# Reshaping a minibinder against bacterial MsrA

The starting design is a helical minibinder of 75 residues, set against bacterial peptide methionine sulfoxide reductase MsrA, an enzyme that repairs oxidized methionine. All structures and binding effects described here are predicted by computation, not measured in a laboratory.

Target sequence: METVTFGGGCFWCTEAIFKRLKGVKSVVSGYAGGTTENPTYMQVSSGNTGHAEAIQIKFDPEIISFEKLLEVFFATHDPTTLNQQGADVGTQYRSVIFYHNDSKKQIAEKKIKPSFVTQIEPYKNFYPAEDYHQNYYDRNKDQNPYCTLVIDPKIQKLMKDFKKDLKYNP

Starting binder sequence: QTYSEAMEEAAEKAARNAKTEKEFERLFIEEAKKVYLKFGLVKSEEEEDELAKKMSASHMAFVVHEFFNKYKAAQ

Structure prediction before any mutation:
Amino acid sequence: METVTFGGGCFWCTEAIFKRLKGVKSVVSGYAGGTTENPTYMQVSSGNTGHAEAIQIKFDPEIISFEKLLEVFFATHDPTTLNQQGADVGTQYRSVIFYHNDSKKQIAEKKIKPSFVTQIEPYKNFYPAEDYHQNYYDRNKDQNPYCTLVIDPKIQKLMKDFKKDLKYNP
Amino acid sequence: QTYSEAMEEAAEKAARNAKTEKEFERLFIEEAKKVYLKFGLVKSEEEEDELAKKMSASHMAFVVHEFFNKYKAAQ
């Protein structure tokens, strides 16, 4: 069982994506990389805590590789827009990989393209987000326009491009 | 008063004074600008407006769901 921590825009999006992958055992939405301890959503939404909206993933490397997780990561968010993901502007929405060891740092560095602004930072902290935010897409997808307009297209891309990597066999 | 408390008060005030989601969004932005000034996130009205234009779609969706919709359900 290995751990990875990613920021790729609104964590409702990234949580929904990575929960659908074979070999991913847990996905927790939270805040990482900043200086404010035990932050709240409101504090992080100010853009002044240094935290990214992030997910922390536990995965079985015998079932899914870190390289595959990176392929999904870069395919399902825009890694080229500094401190922004679509209509979500702010340092909390930055593209970032918080590496847990040097091996994963090196692998992540090899996946970076010249147009990417993705930051590769050492892992230092992770604060789980409020319960309201956990499993948000699955609980609210038919009731919240953000899920329909922003998240659904990313899920459709995941299902099209990574069909063999999904937990569910369509 | 903390930043979080001030922003929650802003969302609550907007919810009490709004009849529709669009009205809530407008009122929340206006109240949030006051919080930005109070806590030193901006120095002027021009900076207030610039920061408010950057209000994220996901943050707005959260305050609509958590404050406006809950307030109206409780009426």

The binder meets the target mainly through helix 4. Near the start of that helix, binder residues Ser56, Ala57 and Ser58 form hydrogen bonds with a loop surface containing target Asp88 and Tyr93. Further along, binder Phe62 sits among target Trp12, Tyr41, Tyr132 and His133. The target helix running from Tyr41 to Ser46 receives binder His59 and Phe67, along with residues from helix 1.

Each step tests a substitution in the working design, meaning the best design found up to that point.

## 1. Tyr3 to Val

The model suggests that changing Tyr3 to Val leaves affinity for the target far lower than before. In helix 1 of the binder, Tyr3 rests against target Met42, Gln43 and Ser46. With valine, the binder can no longer be placed reliably on the target. A short, branched side chain probably cannot span the surface that the ring covers. Tyr3 stays.

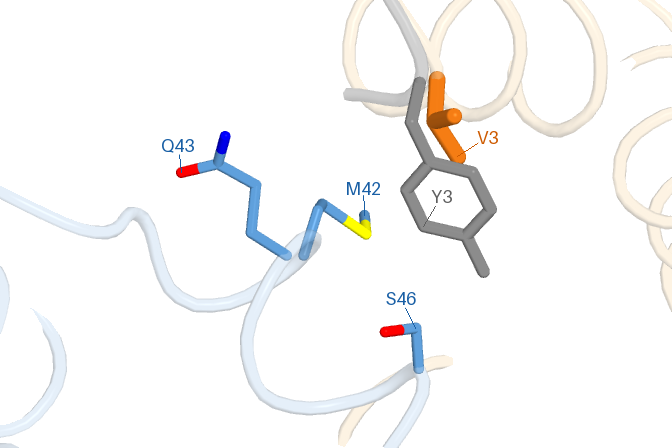
Tyr3 to Val is laid onto the earlier pose, with the old side chain in gray, the new one in orange, and target Met42, Gln43 and Ser46 in blue. Only one of the repeated predictions is pictured each time, with dashes for its possible hydrogen bonds; a bond that most other predictions lack is treated as absent in the text.

## 2. His59 to Phe

For the His59 to Phe variant, the predicted binding affinity improves. His59, in helix 4, lies against target Tyr41, Met42 and Ser45 and forms a hydrogen bond with Tyr41. Phenylalanine keeps the same neighbors but gives up the bond. The likely lesson is that a larger, less polar ring suits this patch well enough to outweigh that loss. Phe59 enters the working design.

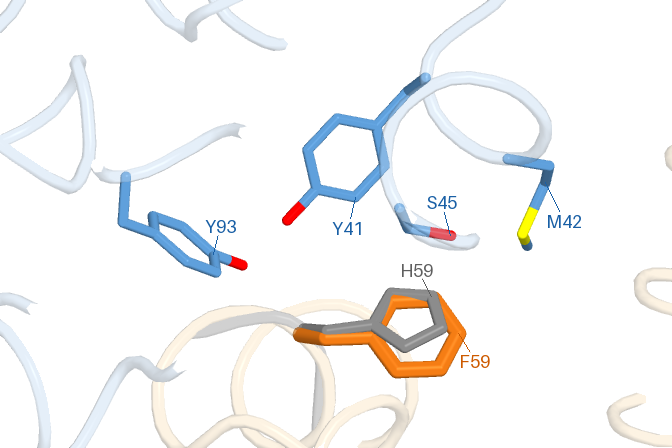
His59 to Phe is shown with target Tyr41, Met42, Ser45 and Tyr93.

## 3. Lys54 to Tyr

Seemingly, the Lys54 to Tyr variant has about the same predicted affinity as the working design. At this stage Lys54, in helix 3, makes no lasting contact with the target, and tyrosine only grazes target Val89. The ring presumably buries too little surface to help. Lys54 is retained.

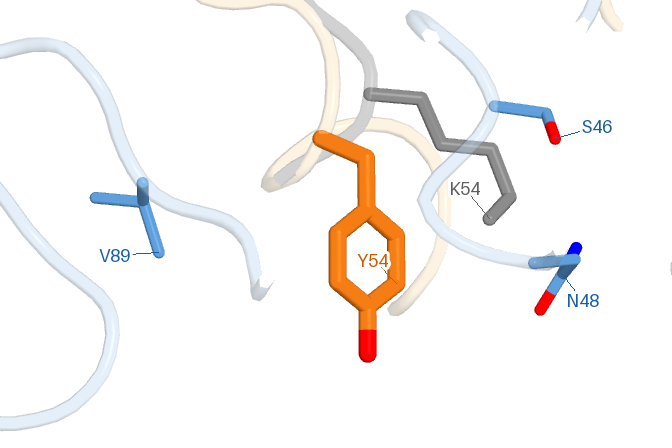
Lys54 to Tyr is shown with target Ser46, Asn48 and Val89.

## 4. Lys72 to Leu

According to the model, changing Lys72 to Leu raises affinity for the target. Neither side chain makes steady contact with the target from this position late in helix 4. Elsewhere, a hydrogen bond between the backbones of binder Ala57 and target Ala87 disappears.

The contacts do not explain the gain. Leucine favors helices and might steady the binder itself, but that is conjecture. Leu72 is carried forward alongside Phe59.

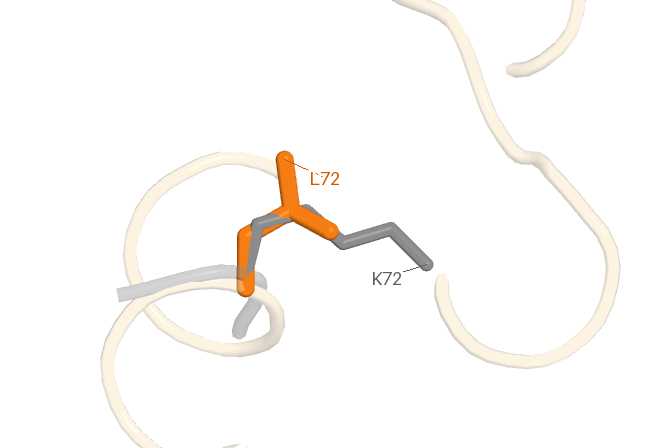
Lys72 to Leu is shown with no target residue near enough to draw.

## 5. Phe59 to Met

For the Phe59 to Met variant, the computed affinity declines. Where phenylalanine touches target Tyr41, Met42 and Ser45, methionine keeps only Ser45. Target Met42 also changes partners, losing binder Phe67 and gaining binder Phe62. Both side chains are hydrophobic, so the result suggests that the flat, rigid shape of the ring matters as well. Phe59 remains.

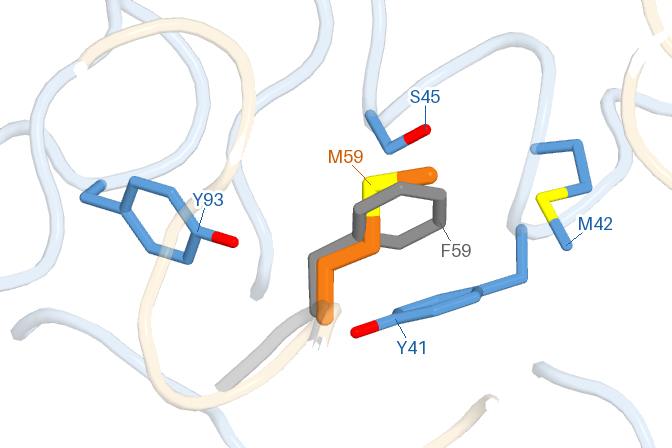
Phe59 to Met appears beside target Tyr41, Met42, Ser45 and Tyr93.

## 6. Phe67 to Ala

The Phe67 to Ala variant appears, in the model, to have far lower affinity than the working design. Phe67 reaches from helix 4 to target Met42, whereas alanine makes no sustained contact. The backbone hydrogen bond between binder Ala57 and target Ala87 returns, but does not make up the loss. Removing the ring probably leaves a gap in the hydrophobic packing around Met42. Phe67 is kept.

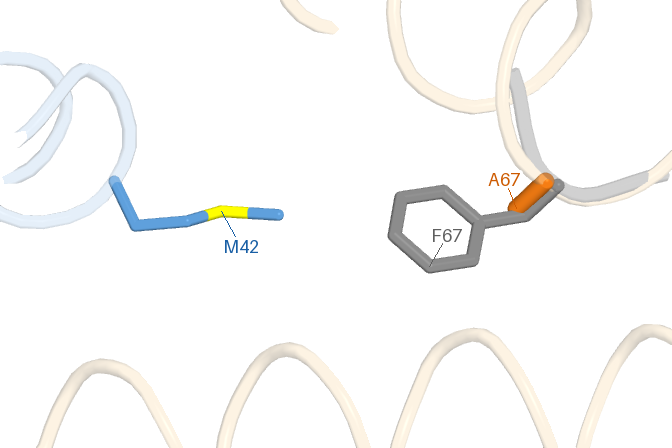
Phe67 to Ala is shown with target Met42.

## 7. Ala61 to Ser

The model suggests that changing Ala61 to Ser leaves affinity lower than before. The methyl group of Ala61, in helix 4, fits against target Trp12 and Tyr146. Serine exchanges those contacts for a hydrogen bond to target Asn144, while binder Leu41 picks up contact with target Asn48. A hydroxyl must shed water to enter an interface, and here the new bond apparently does not repay that cost and the lost packing. Ala61 stays.

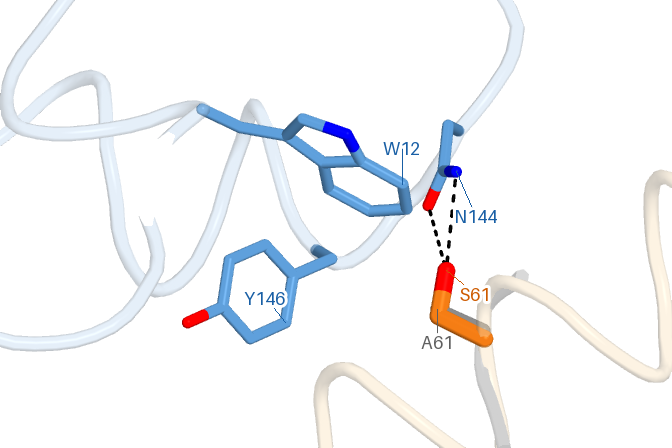
Ala61 to Ser is shown among target Trp12, Asn144 and Tyr146.

## 8. Ser58 to Glu

For the Ser58 to Glu variant, the predicted affinity falls sharply. Ser58, near the start of helix 4, touches target Cys10 and Tyr146. Its side chain forms hydrogen bonds with target Asp88 and Tyr93, and its backbone also bonds to Asp88.

The variant has no dependable bound arrangement, so any explanation rests on the original site. Glutamate is probably too long for it, and would bring a negative charge close to Asp88. Ser58 is retained.

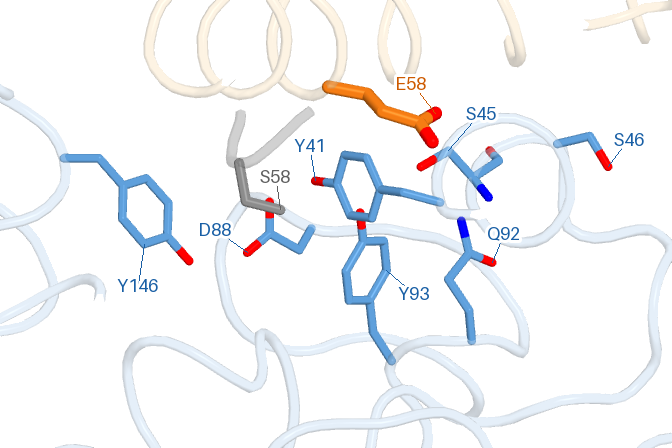
Ser58 to Glu is laid onto the earlier pose, with target Tyr41, Ser45, Ser46, Asp88, Gln92, Tyr93 and Tyr146.

## 9. Ser56 to Val

Compared with the working design, the Ser56 to Val variant seems to have much lower modelled affinity. Ser56 lies in the loop leading into helix 4, where it nestles against target Asp88 and Tyr93 and forms a hydrogen bond with the latter. The valine variant's position on the target is uncertain. Valine lacks the hydroxyl and adds nonpolar bulk, either of which could upset this polar junction. Ser56 remains.

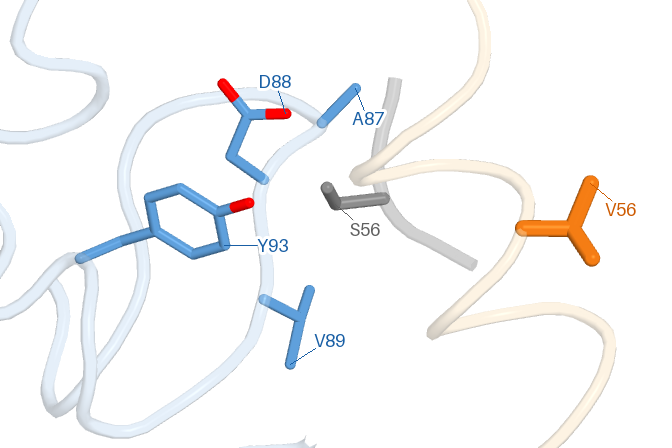
Ser56 to Val is superimposed on the earlier pose, beside target Ala87, Asp88, Val89 and Tyr93.

## 10. Phe62 to Met

The model indicates that changing Phe62 to Met lowers affinity for the target. From helix 4, Phe62 contacts target Trp12, Tyr41, Tyr132 and His133. Methionine loses His133, keeps the others and adds target Met42. It therefore still occupies the pocket, but a flexible chain probably matches these aromatic walls less well than a ring does. Phe62 is kept.

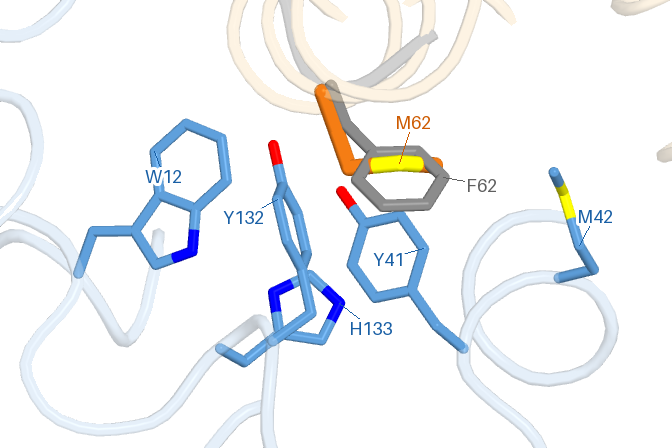
Phe62 to Met is shown among target Trp12, Tyr41, Met42, Tyr132 and His133.

## 11. Lys54 to Gln

For the Lys54 to Gln variant, the expected binding affinity declines. In the current working design, Lys54 rests on target Ser46 and forms a hydrogen bond with its backbone, contacts it lacks in step 3. Glutamine merely brushes target Val89, while binder Ser4 gains contact with target Met42.

Losing the link to Ser46 may account for the decline. Tyrosine also lacks that link, but it is compared with an earlier design that has no such contact to lose. Lys54 stays.

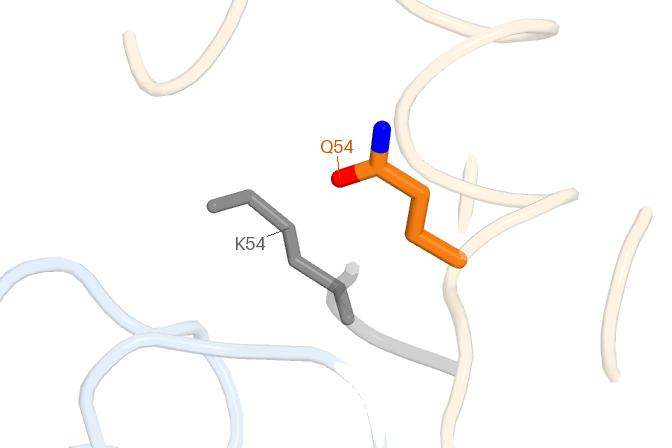
Lys54 to Gln is shown with the old binder laid onto the new pose and no target residue close enough to draw.

## 12. Phe59 to Ile

Seemingly, the Phe59 to Ile variant's predicted affinity is far below that of the working design. The ring that lies against target Tyr41, Met42 and Ser45 is gone, and no trustworthy placement of the binder emerges. Isoleucine branches close to the backbone and may fit poorly where a flat ring fits well. Taken with the histidine and methionine results, this points to a preference for a side chain that is both aromatic and nonpolar. Phe59 is retained.

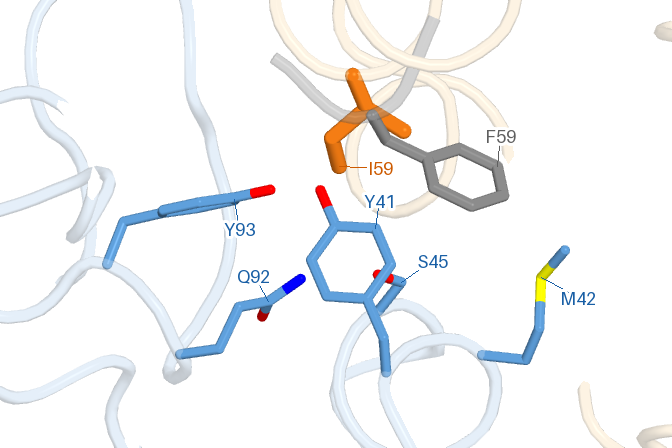
Phe59 to Ile is laid onto the earlier pose, with target Tyr41, Met42, Ser45, Gln92 and Tyr93.

## 13. Ser4 to Asp

The model suggests that changing Ser4 to Asp leaves affinity higher than before. Ser4, in helix 1, forms a hydrogen bond with target Thr40. Aspartate keeps such a bond and also packs against the threonine. Elsewhere, binder Leu41 gains contact with target Asn48, binder Lys54 forms a hydrogen bond with that same residue, and binder His65 settles against target Tyr132.

The carboxylate may be a better partner for the Thr40 hydroxyl, although the benefit could also come from these wider adjustments. Asp4 joins the working design.

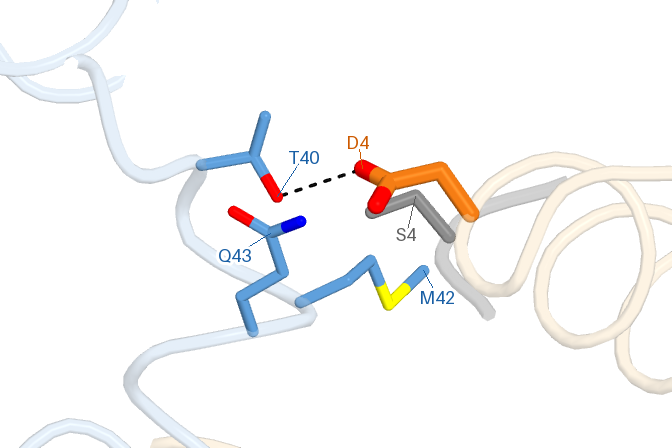
Ser4 to Asp appears beside target Thr40, Met42 and Gln43.

## 14. Ser56 to Met

For the Ser56 to Met variant, the computed affinity drops steeply. Serine contacts target Asp88 and bonds to target Tyr93, whereas the methionine variant cannot be positioned with confidence. Since flexible methionine and branched valine both fare badly, branching alone is an unlikely cause. The site seems to need small size, a hydroxyl, or both. Ser56 is kept.

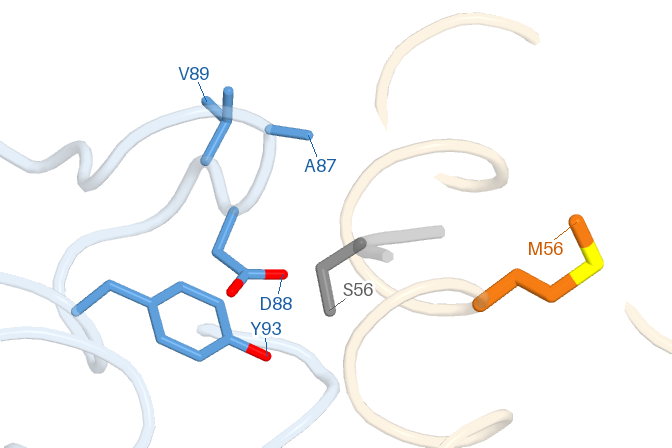
Ser56 to Met is superimposed on the earlier pose, with target Ala87, Asp88, Val89 and Tyr93.

## 15. Glu66 to Tyr

The Glu66 to Tyr variant appears to have about the same predicted affinity as the working design. Both side chains lean from helix 4 onto target Tyr132. In the variant, neighboring binder His65 gains a hydrogen bond to target Tyr136 and contact with target Asn140, without a clear net benefit. The position seems to tolerate quite different chemistry. Glu66 remains.

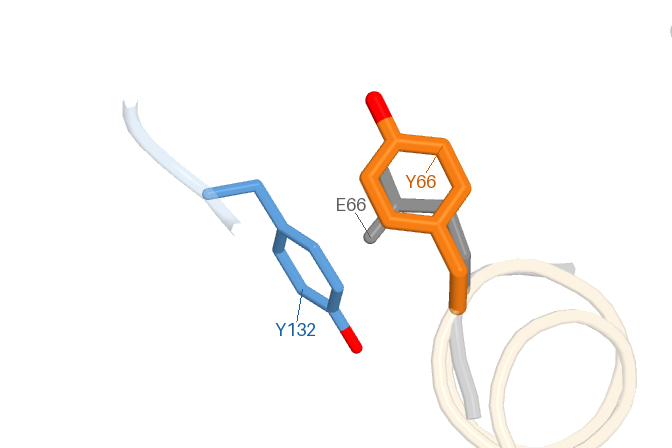
Glu66 to Tyr is shown with target Tyr132.

## The resulting design and what the target favors

The best design overall carries Ser4 to Asp, His59 to Phe and Lys72 to Leu. Its predicted binding is far better than that of the starting design, and its interface is modelled with confidence.

Final binder sequence: QTYDEAMEEAAEKAARNAKTEKEFERLFIEEAKKVYLKFGLVKSEEEEDELAKKMSASFMAFVVHEFFNKYLAAQ

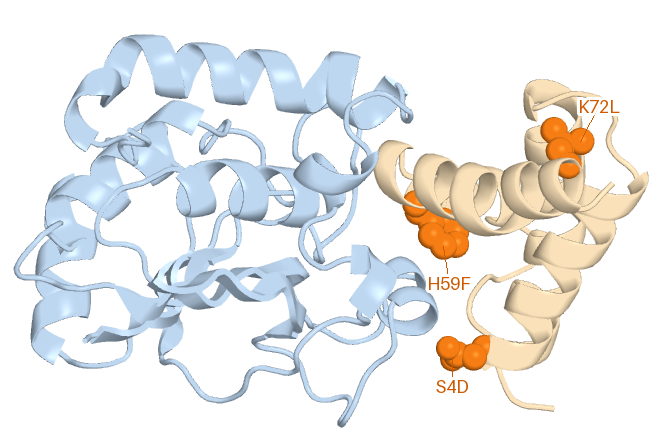
The whole final complex is shown with the target in pale blue, the binder in pale orange, and the side chains that differ from the start as orange spheres.

The predictions favor a binder that combines small polar residues with well-placed aromatic rings. Serines at binder positions 56 and 58 suit the target loop surface around Asp88 and Tyr93. Binder Tyr3, Phe59 and Phe67 cover the target helix around Met42, while binder Phe62 fills the pocket lined by target Trp12, Tyr41, Tyr132 and His133.

Around this core, the predictions prefer alanine at position 61 beside target Trp12, aspartate at 4 beside target Thr40, and lysine over glutamine at 54 near target Ser46 and Asn48. Leucine at 72 is favored for reasons the contacts do not reveal, and position 66 accepts either glutamate or tyrosine. The substitutions they disfavor most strongly are larger side chains at 56 and 58, small ones in place of the rings at 3 and 67, and isoleucine at 59. Methionine at 59 or 62 and serine at 61 are also predicted to weaken binding, even where they make a new contact.